# Fitting a nanobody to an acyl carrier protein

A helical surface that mixes oily and charged side chains poses an awkward problem. Its methionine and isoleucines offer nonpolar area to bury, but the neighboring acids and arginines are costly to pull out of water unless they find polar partners. Here that surface belongs to an acyl carrier protein from Streptomyces, and the binder is a nanobody of 116 residues.

Target sequence: MKLEEVVSDVIQIPVGEVDDNLGPVRDARWTSLKQMQLIIALEERYGTSFSRQDVRAMKTVGAVREVLRSKGVSAA

Starting nanobody: QLQLVESGGGLVQAGGSMRLSCAASGTSSPVLMGWHRQAPGKQRELVAKIADPYSAYDDSVKGRFTISRDNTKNTVYLQMNSLKVEDTAVYYCAAWTEDDFDDPYWGQGTQVTVSS

Co-folded model of the target and the binder:
Amino acid sequence: MKLEEVVSDVIQIPVGEVDDNLGPVRDARWTSLKQMQLIIALEERYGTSFSRQDVRAMKTVGAVREVLRSKGVSAA
Amino acid sequence: QLQLVESGGGLVQAGGSMRLSCAASGTSSPVLMGWHRQAPGKQRELVAKIADPYSAYDDSVKGRFTISRDNTKNTVYLQMNSLKVEDTAVYYCAAWTEDDFDDPYWGQGTQVTVSS
Repeated sequence: MKLEEVVSDVIQIPVGEVDDNLGPVRDARWTSLKQMQLIIALEERYGTSFSRQDVRAMKTVGAVREVLRSKGVSAA
Repeated sequence: QLQLVESGGGLVQAGGSMRLSCAASGTSSPVLMGWHRQAPGKQRELVAKIADPYSAYDDSVKGRFTISRDNTKNTVYLQMNSLKVEDTAVYYCAAWTEDDFDDPYWGQGTQVTVSS
């Protein structure tokens, strides 16, 4: 499943509005609750776990993609 | 501020089942809740966490334990099935609020003892 689709489903933002610059600074719909839900959803979807440092780096969709790539996960 | 109260611990035979409960009360609503455990002489480790409807489990308990949350009561449950002696530990409820991702609130713990 593509990363944009996971973000769209969890954050509840239409998939057409999901780009690499989307994050909680740009869009208030990306709340702290949604952030925690997204982290758990990504861990279960991709079979990985995120460190505290990983989570702090996830400030945009693009940053999430890079963290996943660093763990050998293809989310394209 | 949150206060967490665990209940449901006790003694159970291997292969048995037990359900833990943790009620959160206070002025804050937790965004993430979970269970950790600490066996004698070991560090406290994650068992399960939930930000409903999403949940995650340590590999050692997958398929045997189920975490669930009743958001109307701010209560989290841990259903433990097919218990093993190695599940013996003090089980701690944890809750994270919106402002404090790295610094959860903890309960006082409830003992779970699994006898062979």

Nothing here comes from an experiment: both the structures and the effects on binding are computed. Each step makes one or more swaps in the parent sequence, meaning the best design so far. Numbering runs sequentially along each chain, not by an antibody scheme, and the nanobody's binding loops are CDR1, CDR2 and CDR3.

## Step 1: F101V

Following F101V in CDR3, predicted affinity stays about level with the parent sequence. The binder's Phe101 rests against target Met36, which the shorter valine only grazes, while binder Leu32 picks up target Ile40. The ring seems dispensable in this setting, but with no gain from the swap, Phe101 stays.

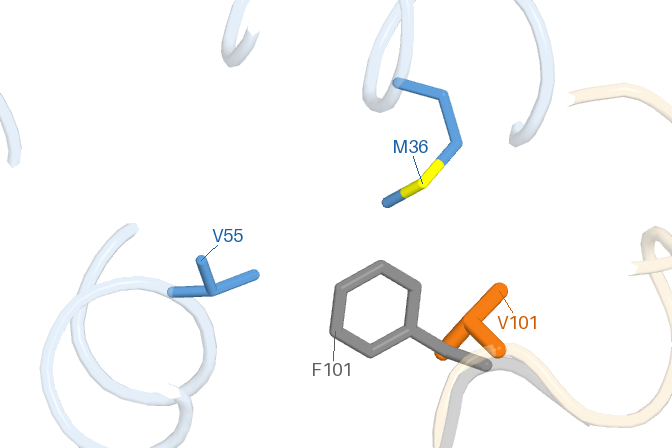
F101V beside target Met36 and Val55, with the old side chain in gray, the new one in orange and target residues in blue. Throughout, dashed lines are the polar contacts of just the one model drawn; the description keeps to bonds found in a majority of the models.

## Step 2: A51V

The A51V variant, altered in CDR2, should bind more tightly than the parent sequence. Alanine touches target Met36 and Gln37; valine touches Gln37 and Ile40, and binder Leu32 also settles against that isoleucine. The extra methyl groups probably improve the nonpolar fit. Val51 is carried forward.

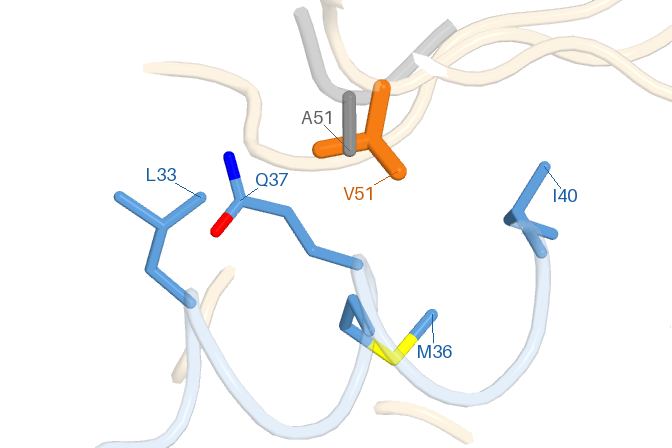
A51V among target Leu33, Met36, Gln37 and Ile40.

## Step 3: S55T, A56V, D99G and D102E

Together, S55T, A56V, D99G and D102E are predicted to enhance affinity. In CDR2, Val56 presses against target Glu43 and Glu44, where alanine made only glancing contact, and Thr55 remains as peripheral as serine was. In CDR3, position 99 has no lasting partner either way. Binder Glu102 still leans on target Arg52, but trades a backbone hydrogen bond there for a salt bridge to target Arg56.

Binder Phe101 also leaves target Ser32 and gains Ile39 and Val55. All four swaps are kept, though none can be credited alone.

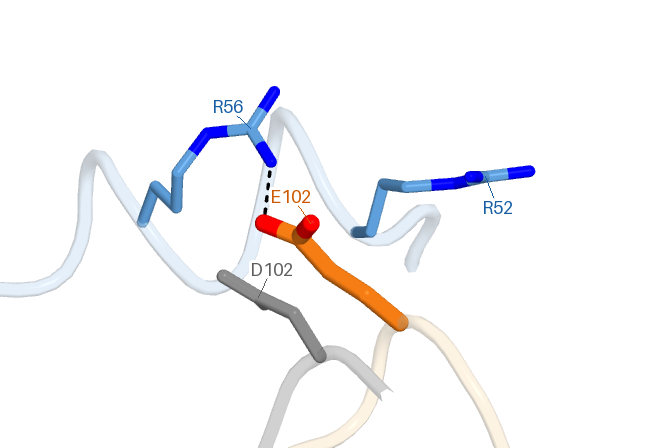
D102E with target Arg52 and Arg56.

## Step 4: V56R

With V56R, modelled association is on par with the parent sequence. Arginine preserves valine's packing against target Glu43 and Glu44, adding a salt bridge to Glu44 and a hydrogen bond to the backbone of target Thr48. Binder Lys62 also pairs with that glutamate. The cost of desolvating and ordering these long side chains may cancel the benefit, and Val56 remains.

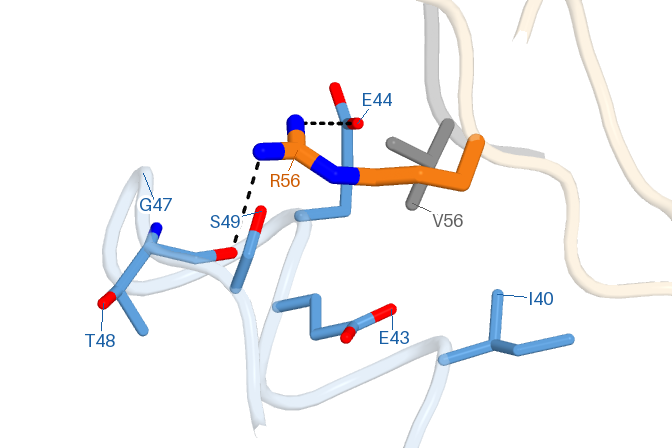
V56R near target Ile40, Glu43, Glu44 and Thr48.

## Step 5: E102W

E102W is predicted to help binding. The binder gives up its salt bridge to target Arg56, while the new indole lies against target Arg52 and Val55. A broad ring can cover both an arginine and a nonpolar neighbor, which may be worth more than an exposed ion pair. Elsewhere, binder Thr55 gains a hydrogen bond to target Glu44, and binder Glu98 meets target Leu33 and bonds to its backbone. Trp102 joins the parent sequence.

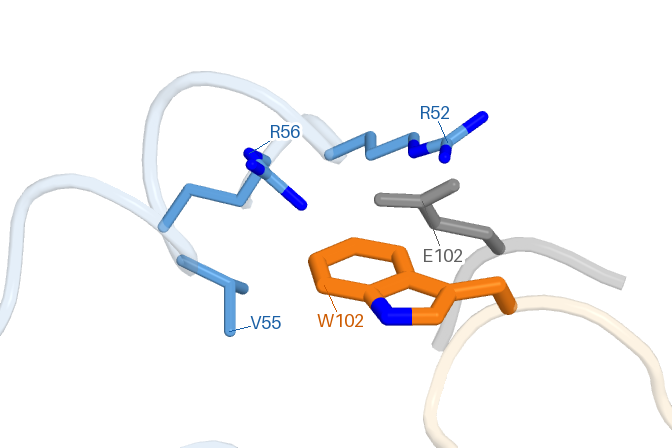
E102W with target Arg52, Val55 and Arg56.

## Step 6: F101R

Computed affinity decreases after F101R. By now the binder's Phe101 nestles among target Gln35, Met36, Ile39 and Val55, whereas arginine finds no stable contact. Binder Glu98 also loses its hold on target Leu33. A charged group is probably a poor match for this largely nonpolar patch, so the parent sequence keeps phenylalanine.

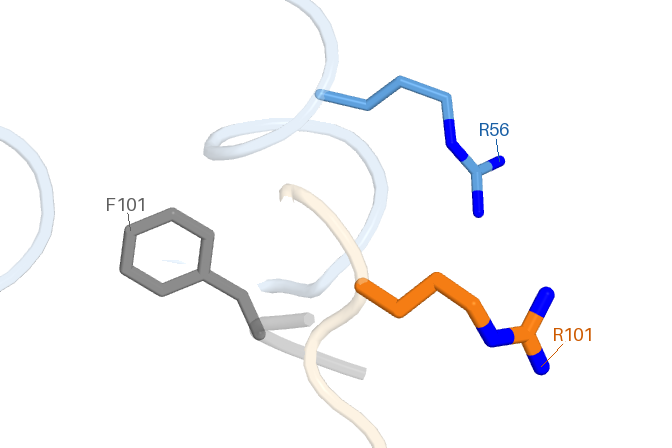
F101R with target Arg56, the old binder overlaid on the new pose.

## Step 7: Y54R

The Y54R variant should bind far less tightly than the parent sequence. In CDR2, Tyr54 spans target Val10, Gln37, Ile40 and Ala41, and arginine retains only Ala41. Binder Thr55 loses a hydrogen bond to target Glu44 as well. A new salt bridge between binder Asp103 and target Arg52 apparently cannot replace the ring's broad coverage. Tyr54 stays.

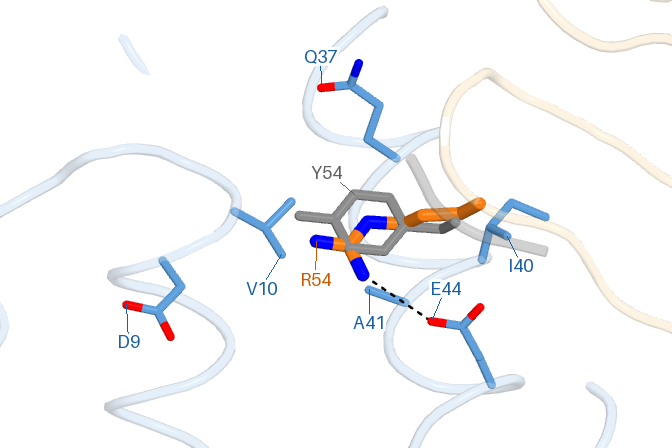
Y54R among target Asp9, Val10, Gln37, Ile40, Ala41 and Glu44.

## Step 8: V56R

Repeated with Trp102 in place, V56R is modelled as an affinity-neutral swap. Arginine again adds a salt bridge to target Glu44 and a bond to the target's Thr48 backbone, but this time binder Thr55 loses its hydrogen bonds to that glutamate. One set of polar contacts seems to substitute for another, and valine is retained.

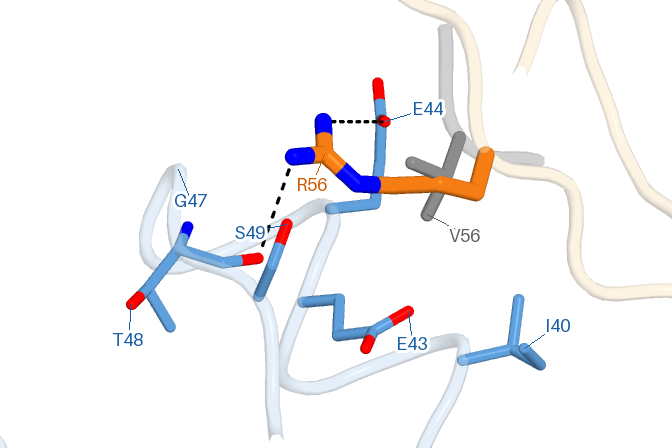
V56R alongside target Glu43, Glu44, Gly47, Thr48 and Ser49.

## Step 9: L32F

For the binder carrying L32F in CDR1, predicted association is disfavored relative to the parent sequence. Both side chains reach target Met36 and Ile40, but the surroundings change: binder Asp52 and Tyr54 let go of target Gln37, and binder Glu98 loses its bond to the target's Leu33 backbone. The bulkier ring may nudge the other loops out of position. Leu32 stays.

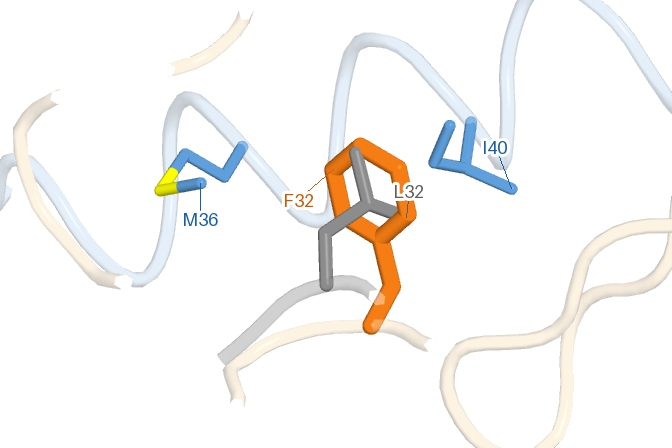
L32F against target Met36 and Ile40.

## Step 10: D52G, W96R, F101Y and W102E

Combining D52G, W96R, F101Y and W102E is expected to hinder binding severely. Binder Gly52 lacks the earlier backbone hydrogen bond to target Gln37, and Arg96, like the tryptophan it replaces, only skims target Met36. Binder Tyr101 keeps target Ile39 and Val55 but drops Gln35 and Met36, while binder Glu102 loses target Val55. Undoing step 5 probably contributes, though the damage cannot be apportioned. The set is discarded.

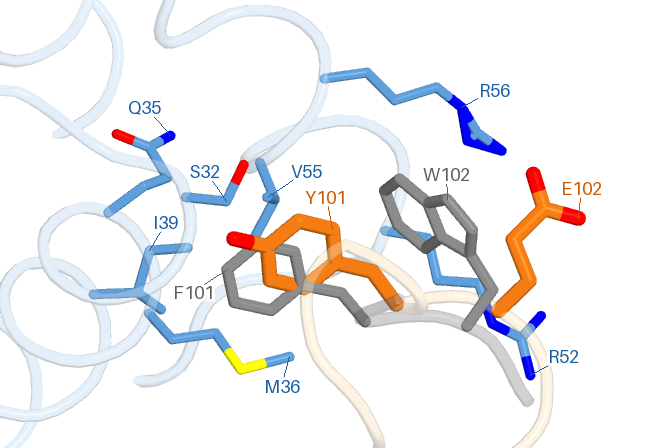
F101Y and W102E with target Gln35, Met36, Ile39, Arg52 and Val55.

## Step 11: K49N, Y54S, T97P and F101S

Predicted affinity falls steeply following K49N, Y54S, T97P and F101S. In the parent sequence, Lys49 lies on target Ile40 and pairs with target Glu43, the two rings cover nonpolar surface, and Thr97 just brushes target Met36. The variant cannot be placed reliably on the target, so its contacts are unknown. Losing both rings and a salt bridge is a plausible cause, and none of the swaps is kept.

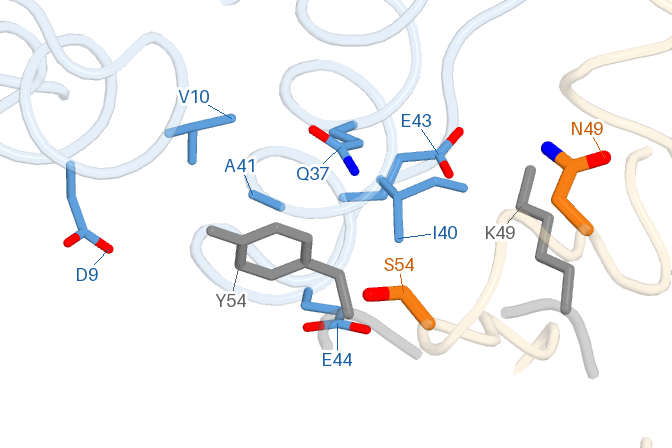
Y54S and K49N with target Val10, Gln37, Ile40, Ala41 and Glu43.

## Step 12: P53R

The P53R variant should bind more tightly than the parent sequence. This CDR2 proline has no consistent partner, while arginine reaches target Asp9 and forms a salt bridge. Binder Tyr54 shifts from target Gln37 to Glu44, binder Asp52 loses its bond to that glutamine, and binder Phe101 releases target Gln35. Recruiting an idle position for a charge pair appears to outweigh those losses. Arg53 is carried forward.

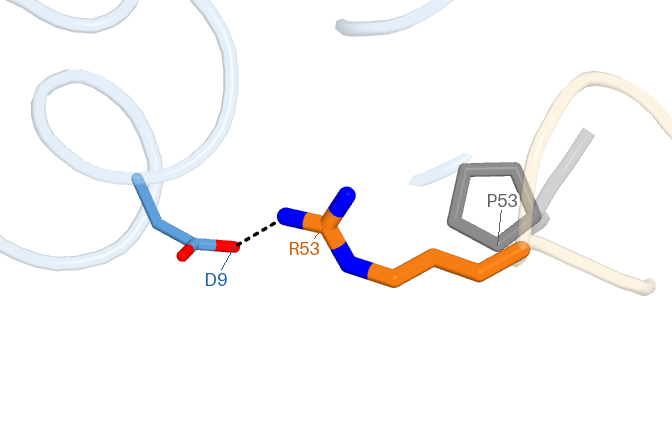
P53R with target Asp9.

## Step 13: R53F

R53F is computed to be a strongly affinity-reducing swap. The salt bridge to target Asp9 disappears, and phenylalanine makes only faint contact with target Glu44. Taken with the proline result, this suggests that the position rewards a charge that can reach the acid, and that bulk is no substitute. Arg53 stays.

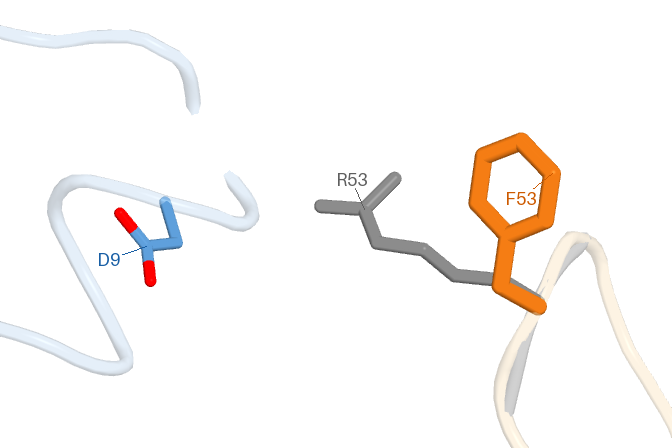
R53F with target Asp9.

## Step 14: K49E, V56Q, T97V and E98G

With K49E, V56Q, T97V and E98G, modelled association is heavily disfavored relative to the parent sequence. No trustworthy pose emerges, so only the old contacts offer clues. K49E puts an acid where lysine paired with target Glu43, which could cause repulsion. V56Q alters a residue resting on target Glu43 and Glu44, E98G removes a side chain engaging target Ser32 and Leu33, and T97V changes a marginal contact. Their effects cannot be separated, and all are dropped.

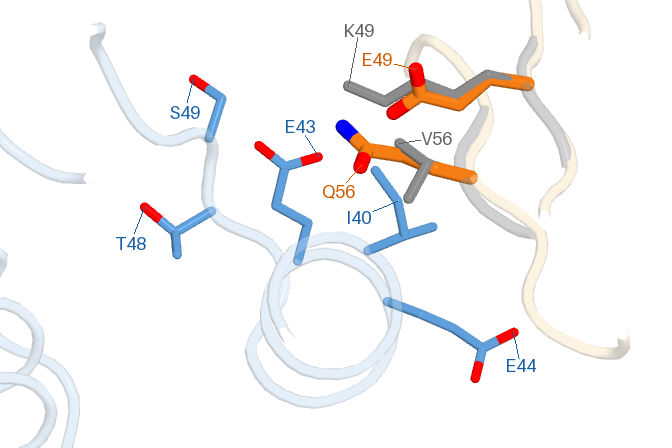
V56Q and K49E near target Ile40, Glu43 and Glu44, the variant overlaid on the earlier design's pose.

## Step 15: F101S

On its own, F101S is predicted to hinder binding. Phenylalanine covers target Met36, Ile39 and Ile40, whereas serine offers a backbone hydrogen bond to target Arg52. Binder Trp96 and Trp102 take up target Met36 and Ile39, respectively, and binder Asp103 pairs with target Arg52. These adjustments seem insufficient to replace a nonpolar side chain here, and Phe101 remains.

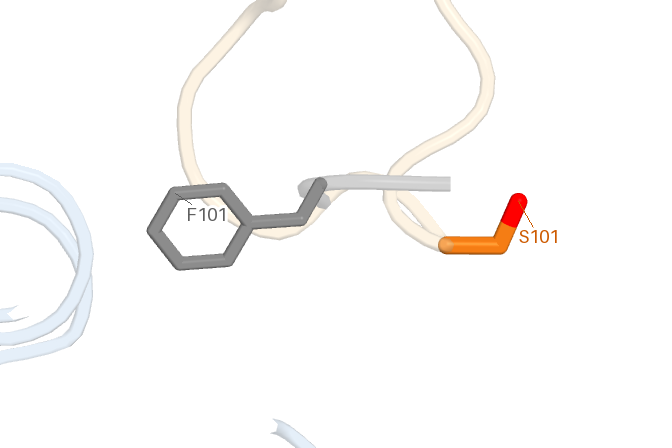
F101S with the old binder overlaid on the new pose and no target residue near enough to draw.

## Step 16: L32A, V51T, E98D and F101L

Computed affinity drops sharply after L32A, V51T, E98D and F101L. Binder Ala32 scarcely reaches target Ile40, binder Thr51 loses target Gln37, and the shorter Asp98 forfeits hydrogen bonds to target Ser32 and Leu33. Leu101 keeps the ring's partners, but binder Tyr54 slips off target Ile40. Thinner packing across several loops may explain the result, though no single swap is isolated. The parent sequence stands.

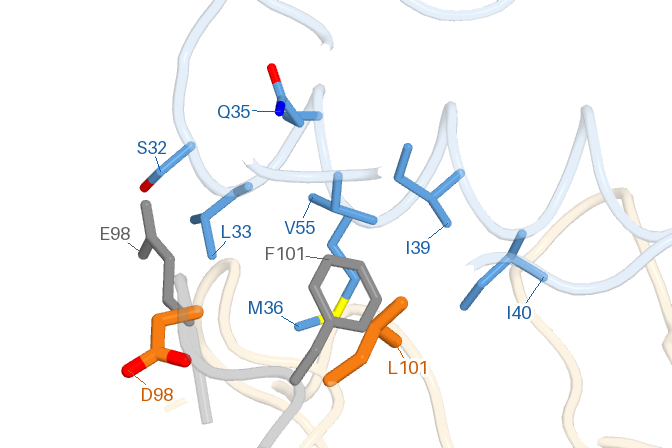
F101L and E98D with target Ser32, Leu33, Met36, Ile39 and Ile40.

## Step 17: E98L

The E98L variant should bind about as well as the parent sequence. Leucine still touches target Ser32, but gives up glutamate's hydrogen bonds to that serine and the target's Leu33 backbone. Meanwhile, binder Asp52 and Tyr54 gain contact with target Gln37. The lost bonds may be worth little more than bonds to water, or the new packing may compensate. Glu98 is retained.

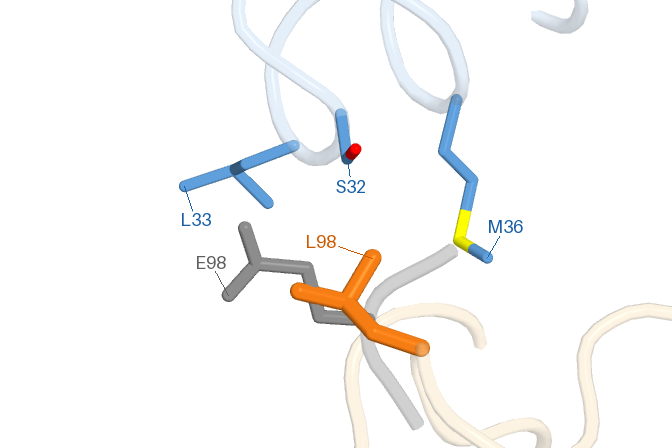
E98L beside target Ser32, Leu33 and Met36.

## The resulting nanobody

The best design is the one from step 12, carrying A51V, P53R, S55T, A56V, D99G and D102W relative to the start. It is predicted to bind far better than the starting nanobody, and its interface is modelled with confidence.

Final sequence: QLQLVESGGGLVQAGGSMRLSCAASGTSSPVLMGWHRQAPGKQRELVAKIVDRYTVYDDSVKGRFTISRDNTKNTVYLQMNSLKVEDTAVYYCAAWTEGDFWDPYWGQGTQVTVSS

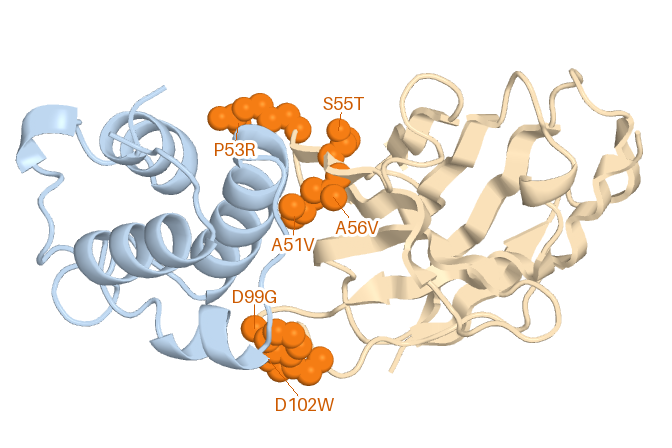
The whole final complex, with the target in pale blue, the binder in pale orange and side chains that differ from the start as orange spheres.

## What this target wants from a binder

The predictions favor close nonpolar coverage of the target's Met36, Ile39 and Ile40, supplied by binder Leu32, Val51 and Phe101. They also favor broad rings nearby: Tyr54 over target Val10, Ile40 and Ala41, and Trp102 against target Arg52 and Val55. Binder position 101 tolerates valine in the starting design, so nonpolar character may matter more there than aromaticity.

Charge is favored selectively. Binder Arg53 opposite target Asp9 has the clearest support. Binder Lys49 opposite target Glu43 looks worth preserving, although it is only ever changed alongside other residues. At binder position 56, valine does as well as arginine, and at 98, leucine does as well as glutamate, so extra polar contacts need not improve predicted affinity.

The swaps to avoid, by these predictions, are arginine or serine at binder position 101, arginine at 54, phenylalanine at 32 or 53, and combinations that strip several packing side chains at once.